The target is a death-on-curing family toxin from a bacterial type II toxin-antitoxin system.

Target sequence: MTNRTEPRWVGEPTALALHDRQLAEHGGPSGIRDAGMLGSALARAVNQWSYGEDDLCALAAAYAFGLTRNHPFADGNKRTAWVTARLFLRKNGLSLSFEELDAIRTVERLAADELSEDELADWFRQHLA

Starting nanobody, numbered sequentially rather than by an antibody scheme: QLQLVETGGGLVKPGGSLRLSCVVSGFTLGMYTMAWVRQAPGKELEWVSSIDGLDDDIYYEDSVKGRFTISTDNAKNTLYLQMSSLKPEDTAVYYCARMDDETGEFAYWGQGTQVTVSS

Folding the sequences together gives this model.
Amino acid sequence: MTNRTEPRWVGEPTALALHDRQLAEHGGPSGIRDAGMLGSALARAVNQWSYGEDDLCALAAAYAFGLTRNHPFADGNKRTAWVTARLFLRKNGLSLSFEELDAIRTVERLAADELSEDELADWFRQHLA
Amino acid sequence: QLQLVETGGGLVKPGGSLRLSCVVSGFTLGMYTMAWVRQAPGKELEWVSSIDGLDDDIYYEDSVKGRFTISTDNAKNTLYLQMSSLKPEDTAVYYCARMDDETGEFAYWGQGTQVTVSS
Repeated sequence: MTNRTEPRWVGEPTALALHDRQLAEHGGPSGIRDAGMLGSALARAVNQWSYGEDDLCALAAAYAFGLTRNHPFADGNKRTAWVTARLFLRKNGLSLSFEELDAIRTVERLAADELSEDELADWFRQHLA
Repeated sequence: QLQLVETGGGLVKPGGSLRLSCVVSGFTLGMYTMAWVRQAPGKELEWVSSIDGLDDDIYYEDSVKGRFTISTDNAKNTLYLQMSSLKPEDTAVYYCARMDDETGEFAYWGQGTQVTVSS
């Protein structure tokens, strides 16, 4: 018998708050291009866990991948994807250590379809502090 | 330690141009949202322009749109504000600021550089 600890999730109110705070200081447009796509992006990690994925780095990658690919906001999708994935890891007791140029490059490759979700999960695993 | 250092301010006549620079150290400029914020004598802080290195988004306050250009040189870790068609109402101390990406607030600031537009 395997006892599974359910992760502490990042939900839609938190993701919206993260996004809106990134734009609030300069009056950028509010924010949601497609609310259904936001819901789908955030459900990705929860669904993977429900089918047996216990690796927090894989679940963080699901957040970043879902948000980048579904593009639910008018602006700031890459930043929101990055910050949401990092918040998920932090809520679950993990932090990252990385060279910032490497992180920029990784996020850019993800957005350009040049990095898979599994490769992003590996990147998170390799950079656990 | 994080440092942001603005330079390039000065006295200029109406219609003139200046280029402000902000050299940063202790972080990679392209990872964060950066902004120029100004404060005229006796006035509140006023956001001027922002650039987001991850999403390549650029924003301007309405009164400077078309006259000011924000840009970066990532190799030099430097943020710029090219100001053209300057008006007396642009007179202010101009600050370079970095957003804290967890809180979404501009939490890191330079010392400011004075811009004076006067006949």

All the structures and effects described here come from computation, and none has been measured in an experiment.

What happens when the nanobody takes on two aspartates, L54D/E105D? Its L54, in CDR2, rests against the toxin's R79 and I104 and makes a backbone hydrogen bond to K78, while its E105, in CDR3, only grazes the toxin's E25. The candidate ranks far worse than the start, which remains the baseline. No reliable binding pose emerges. Losing leucine's hydrophobic contact is a plausible cause, though the two swaps cannot be separated.

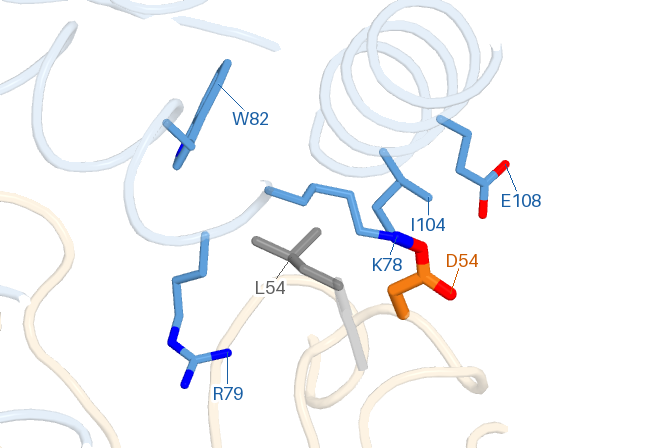
L54D near the toxin's K78, R79 and I104, with the old side chain gray, the new one orange and target residues blue. These views use one predicted model apiece and draw its polar contacts as dashes; the text goes by what most predictions agree on, which may be fewer bonds.

How does D52Y/D55G, which replaces two CDR2 aspartates, fare? The nanobody's D52 forms a salt bridge with the toxin's R79, and its D55 hydrogen-bonds to the toxin's backbone at N77, K78 and R79. This pair is predicted to bind much worse, with no convincing placement on the target. Removing both acidic anchors at once probably leaves the loop little to hold on with.

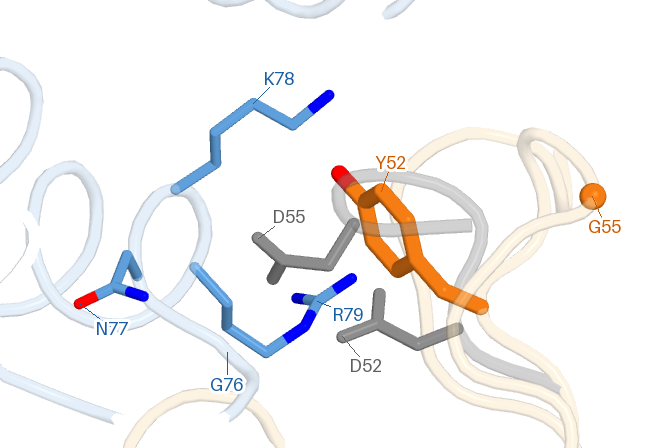
D52Y/D55G laid onto the baseline pose, beside the toxin's G76, N77, K78 and R79.

What about D55R alone? Besides its hydrogen bonds, the old aspartate nestles against the toxin's G76 and K78. The swap is predicted to destabilize the complex severely, and the pose becomes uncertain. The toxin's N77 to R79 begin a helix, where exposed backbone NH groups typically welcome a negative charge. A long, positive arginine is likely a poor match for that spot.

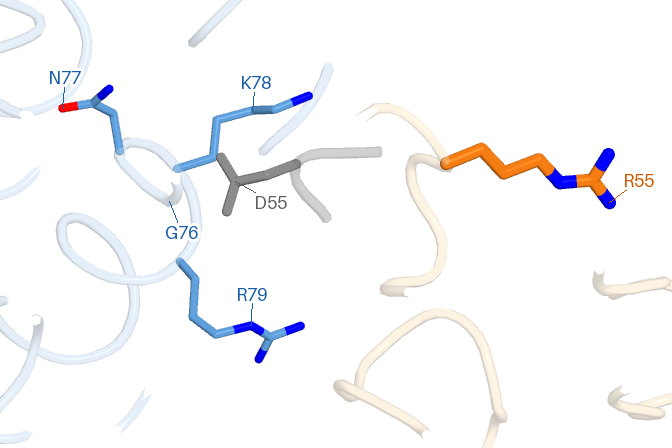
D55R placed on the baseline pose, with target residues G76 through R79.

Can an aromatic ring stand in for a charge, as in E102F? This CDR3 glutamate makes salt bridges with the toxin's R86 and R90. The candidate is predicted to bind better and becomes the baseline. F102 lies against the toxin's V83, R86 and L87 and makes a backbone hydrogen bond to R21. Elsewhere, the nanobody's D101 gains a salt bridge to the toxin's R79, while its L54 loses contact with I104. The ring seems to use a hydrophobic patch among the arginines that glutamate left uncovered.

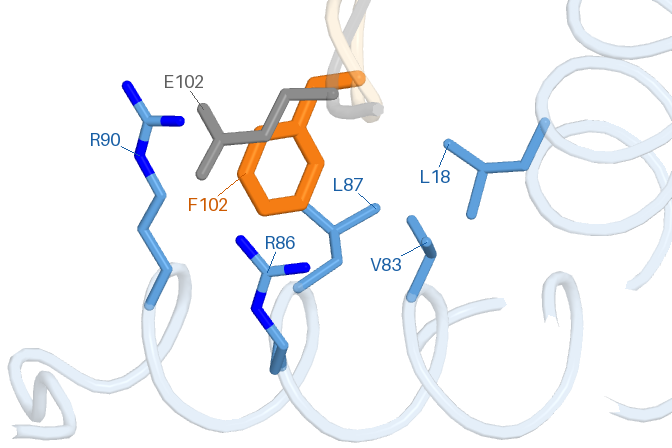
E102F among the toxin's L18, V83, R86, L87 and R90.

And if the same position takes a shorter acid, F102D? That gives up the ring lying on the toxin's V83, R86 and L87. The modelled interface deteriorates, so F102 stays. The aspartate forms a salt bridge with the toxin's R90 but keeps none of the packing. With both acids ranking below phenylalanine, covering this patch appears to matter more than pairing with the charges around it.

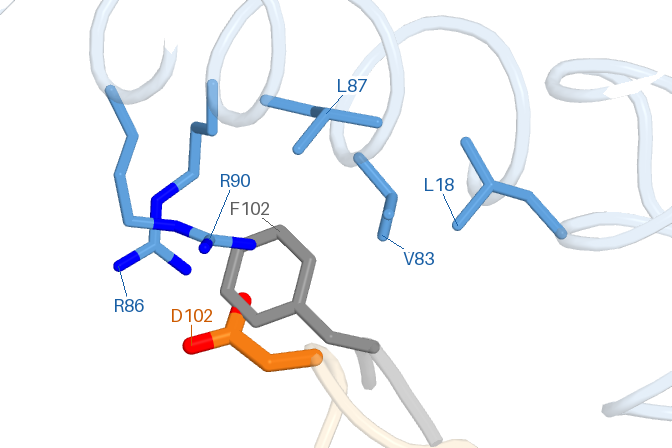
F102D with the toxin's V83, R86, L87 and R90.

What does M31Y do in CDR1? The methionine sits among the toxin's W82, E100, A103 and I104, and its backbone hydrogen-bonds to R79. The swap is predicted to impair binding greatly. The nanobody adopts a different pose, in which Y31 touches the toxin's A17 and R21 and makes a backbone hydrogen bond to the latter. A flexible methionine may fit the original niche in a way that a rigid, wider ring cannot.

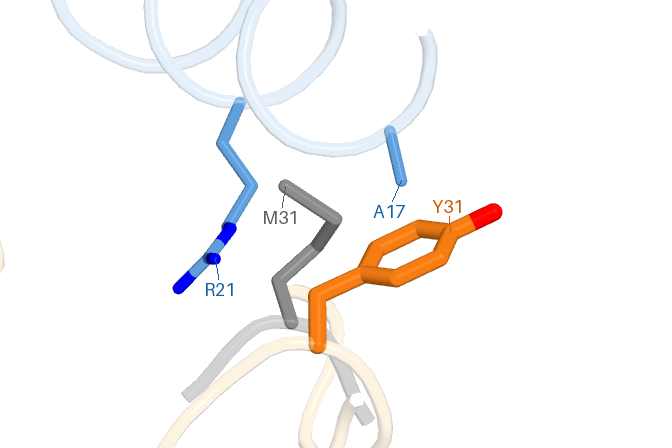
M31Y near the toxin's A17 and R21, with the baseline overlaid on the candidate's pose.

Does CDR3 suit a second aromatic residue, through D101W? The nanobody's D101 forms salt bridges with the toxin's R79 and R86, touches V83 and makes a backbone hydrogen bond to Q22. This candidate ranks far worse and has no dependable pose. Unlike its neighbor, position 101 seems to need a compact acid between the two arginines, and tryptophan adds bulk while erasing the charge.

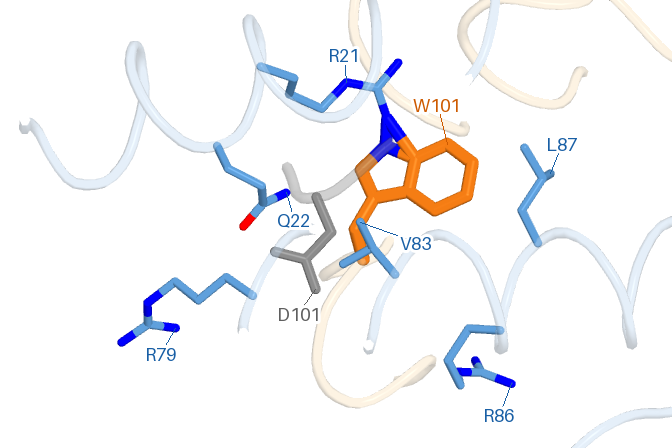
D101W surrounded by the toxin's Q22, R79, V83 and R86.

How is a positive charge in CDR2, L54K, received? In the current baseline, the leucine leans on the toxin's R79 and hydrogen-bonds through its backbone to K78. The candidate is predicted to bind much worse, and its position on the toxin is unresolved. Lysine could be repelled by those two basic residues. Since the candidate carrying L54D also fell sharply, the broader preference may be for a nonpolar side chain.

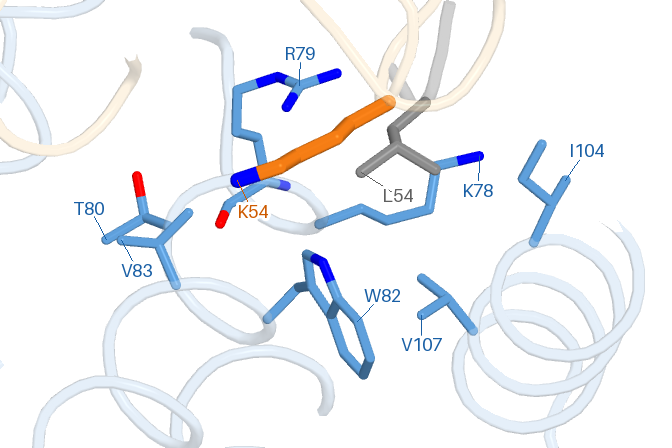
L54K set onto the baseline pose, near the toxin's K78, R79, W82 and I104.

What comes of D52L/Y59R? The nanobody's D52 pairs with the toxin's R79, while its Y59 lies against the toxin's L23 and H26 and hydrogen-bonds to D75. Together the swaps are predicted to destabilize the complex greatly, leaving no trustworthy pose. Leucine cannot make the salt bridge, and arginine may not reproduce the ring's packing. Either loss could account for the result.

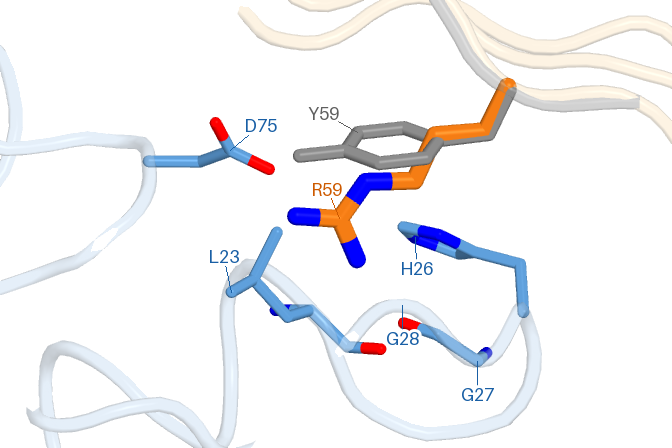
Y59R laid onto the baseline pose, beside the toxin's L23, H26 and D75.

What if the pair is L54H/Y59K? This replaces the leucine resting on the toxin's R79 and the tyrosine that reaches its L23, H26 and D75. The candidate ranks worse and docks differently. H54 now meets the toxin's T14 and L87 and hydrogen-bonds to R21, while K59 finds no lasting partner. The shift suggests that the altered CDR2 no longer suits its original site, though neither swap can be blamed alone.

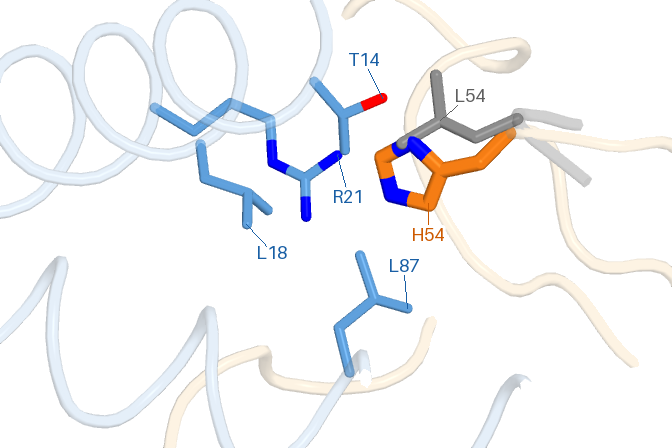
L54H near the toxin's T14, R21 and L87, with the baseline superimposed on the candidate's pose.

How do two hydrophobic swaps, D55L/T103V, play out? The nanobody's D55 holds the toxin's backbone from N77 to R79, whereas its T103 just brushes the toxin's R21. The modelled interface deteriorates sharply. In a changed pose, L55 contacts the toxin's L87, R90 and K91, and V103 contacts its E100. The valine may contribute, but leucine, like glycine and arginine before it, lacks the side-chain oxygens that probably make D55 so useful.

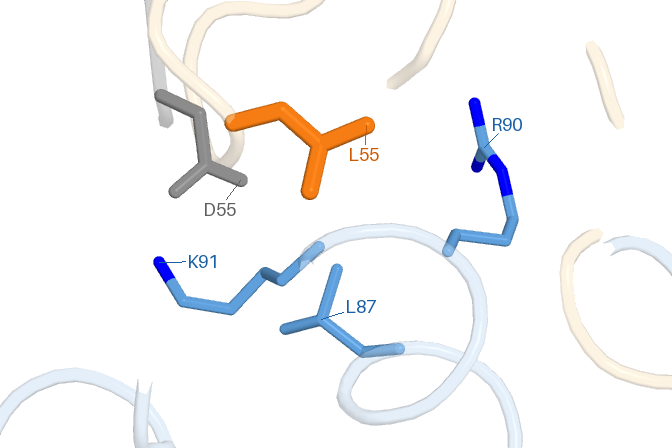
D55L by the toxin's L87, R90 and K91, with the baseline laid onto the candidate's pose.

What is the effect of trimming CDR1 with Y32G? The tyrosine both presses against the toxin's E100 and hydrogen-bonds to it. The swap is predicted to impair binding severely, and no clear pose is found. Glycine removes the side chain altogether, and its flexibility may also loosen the loop that positions the nanobody's M31.

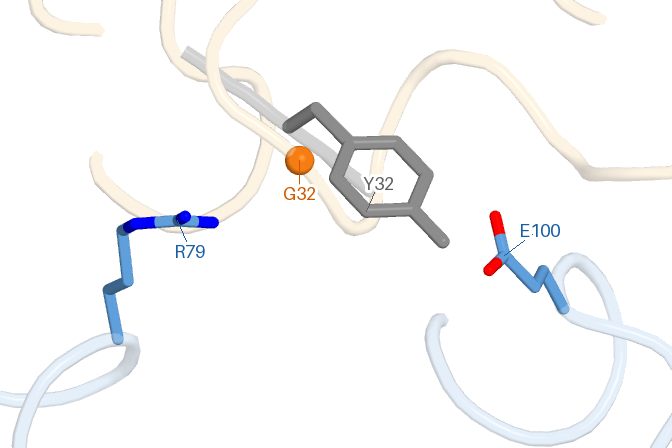
Y32G with the toxin's R79 and E100.

What about G53N/F106Y, at the fringe of the interface? The nanobody's G53, in CDR2, only skims the toxin's R79 and E108, and its F106, in CDR3, has no consistent target contact in this baseline. The pair is predicted to improve binding, and both swaps are carried forward. N53 has no steady partner on the toxin, and Y106 lightly touches its E25. The nanobody's framework residue W47 gains contact with E25 too, while its D101 loses the backbone hydrogen bond to Q22. A subtle resettling may be responsible, but these contacts neither clearly explain the gain nor single out one swap.

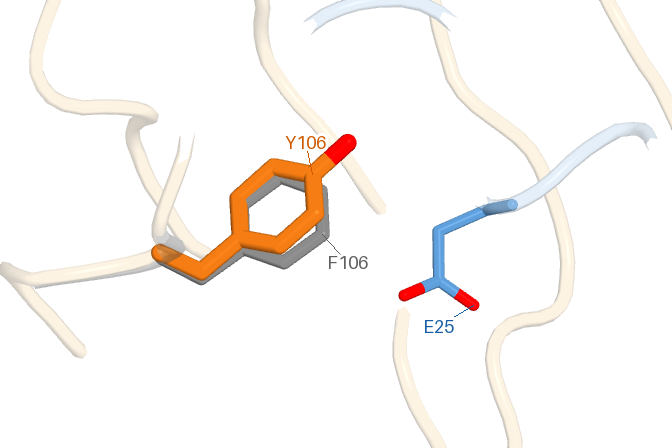
F106Y next to the toxin's E25.

How does the nanobody respond to two new charges, Y32K/G104E? Its Y32 hydrogen-bonds to the toxin's E100, and its G104 makes only glancing contact with the toxin's R21. The candidate is predicted to bind far worse, with no well-defined pose. Each new charge has an opposite one nearby, yet that is apparently not enough. As with Y32G, the missing ring may be the problem, or CDR3 may need glycine's freedom at position 104.

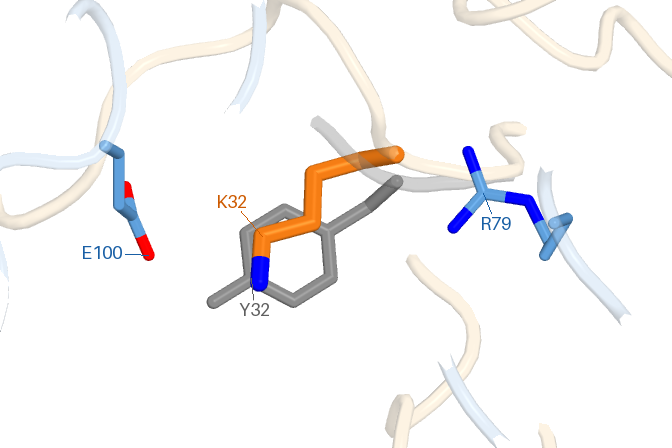
Y32K placed on the baseline pose, near the toxin's R79 and E100.

What if an acid and an aromatic trade loops, in D52Y/F102D? The nanobody's D52 pairs with the toxin's R79, and its F102 covers the toxin's V83, R86 and L87. This combination ranks far worse and cannot be placed reliably. F102D was already unfavorable alone, and losing the salt bridge at position 52 probably compounds the damage.

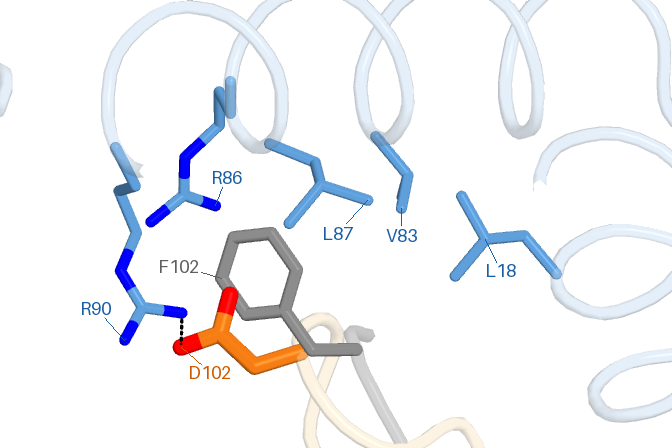
F102D beside the toxin's L18, V83, R86, L87 and R90.

What does position 52 show when changed by itself, with D52W? The aspartate lies against the toxin's R79 as well as pairing with its charge. The swap is predicted to destabilize the complex strongly, and no credible pose results. Tyrosine and leucine here came with other swaps, but this candidate isolates the position. All three replacements are uncharged and bulkier, which suggests that R79 is best met by a small acid.

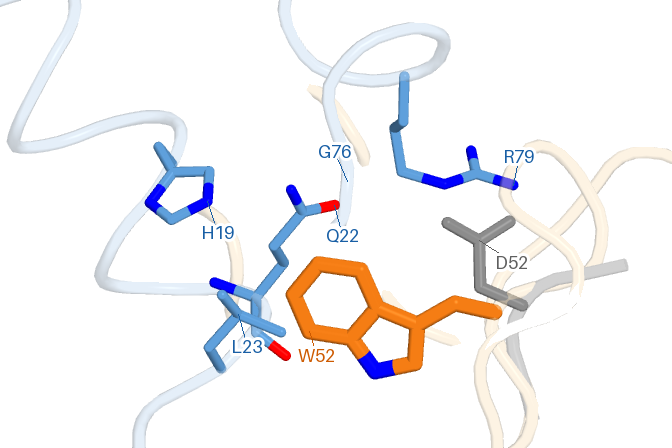
D52W laid onto the baseline pose, among the toxin's H19, Q22, L23, G76 and R79.

What happens with A107D? This CDR3 alanine makes no regular contact with the toxin. The candidate ranks better and becomes the baseline. D107 has no regular target contact either, although the nanobody's T33 gains a hydrogen bond to the toxin's Q22. The effect may be indirect, perhaps through the shape of CDR3, but the contacts do not establish a cause.

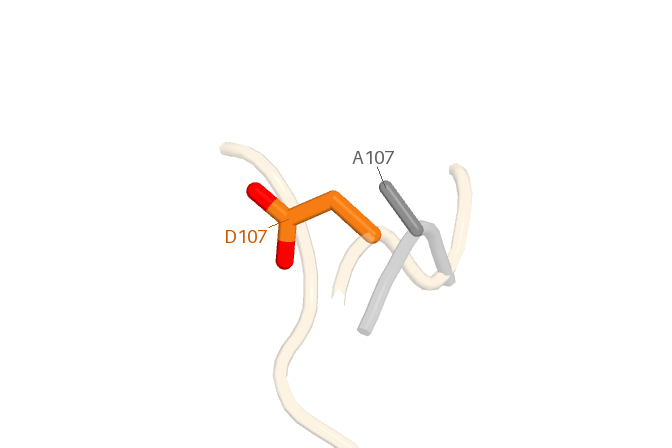
A107D, with no target residue near enough to be drawn.

The best design overall carries G53N/E102F/F106Y/A107D. It ranks far better than the start, and its interface is predicted with confidence.

Final sequence: QLQLVETGGGLVKPGGSLRLSCVVSGFTLGMYTMAWVRQAPGKELEWVSSIDNLDDDIYYEDSVKGRFTISTDNAKNTLYLQMSSLKPEDTAVYYCARMDDFTGEYDYWGQGTQVTVSS

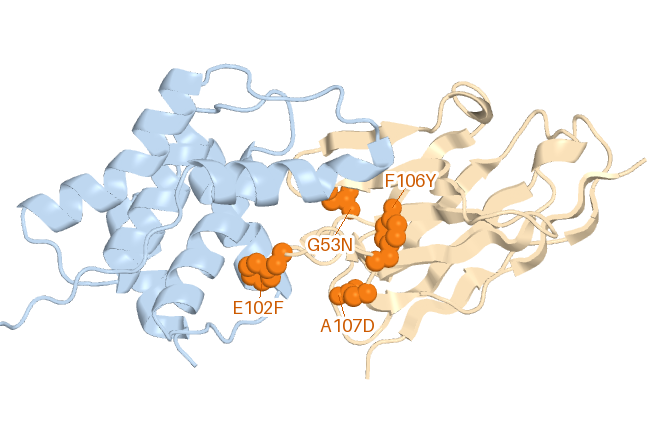
The whole final complex, with the toxin pale blue, the nanobody pale orange and side chains that differ from the start as orange spheres.

Against this toxin, the predictions favor small acids placed precisely around the helix that carries R79. The nanobody's D55 accepts hydrogen bonds from the backbone at the start of that helix, its D52 pairs with R79, and its D101 bridges R79 and R86.

Around those charges, the predictions favor well-fitted nonpolar and aromatic side chains on the nanobody. That means a flexible methionine at 31 against the toxin's W82, A103 and I104, leucine at 54 against its R79 and I104, and phenylalanine at 102 over its V83, R86 and L87. Tyrosines combine packing with a hydrogen bond, at 32 with the toxin's E100 and at 59 with its L23, H26 and D75, though position 59 was only changed alongside other swaps. At the fringe, the nanobody's polar N53, Y106 and D107 are favored for less obvious reasons.

The changes to avoid, by these predictions, are bulky or positive replacements for the three anchoring aspartates, a charge at 54, tyrosine at 31 and loss of the ring at 32. A nearby charge on the toxin is also not reason enough to supply its opposite: at position 102, a hydrophobic ring is predicted to bind better than either salt-bridging acid.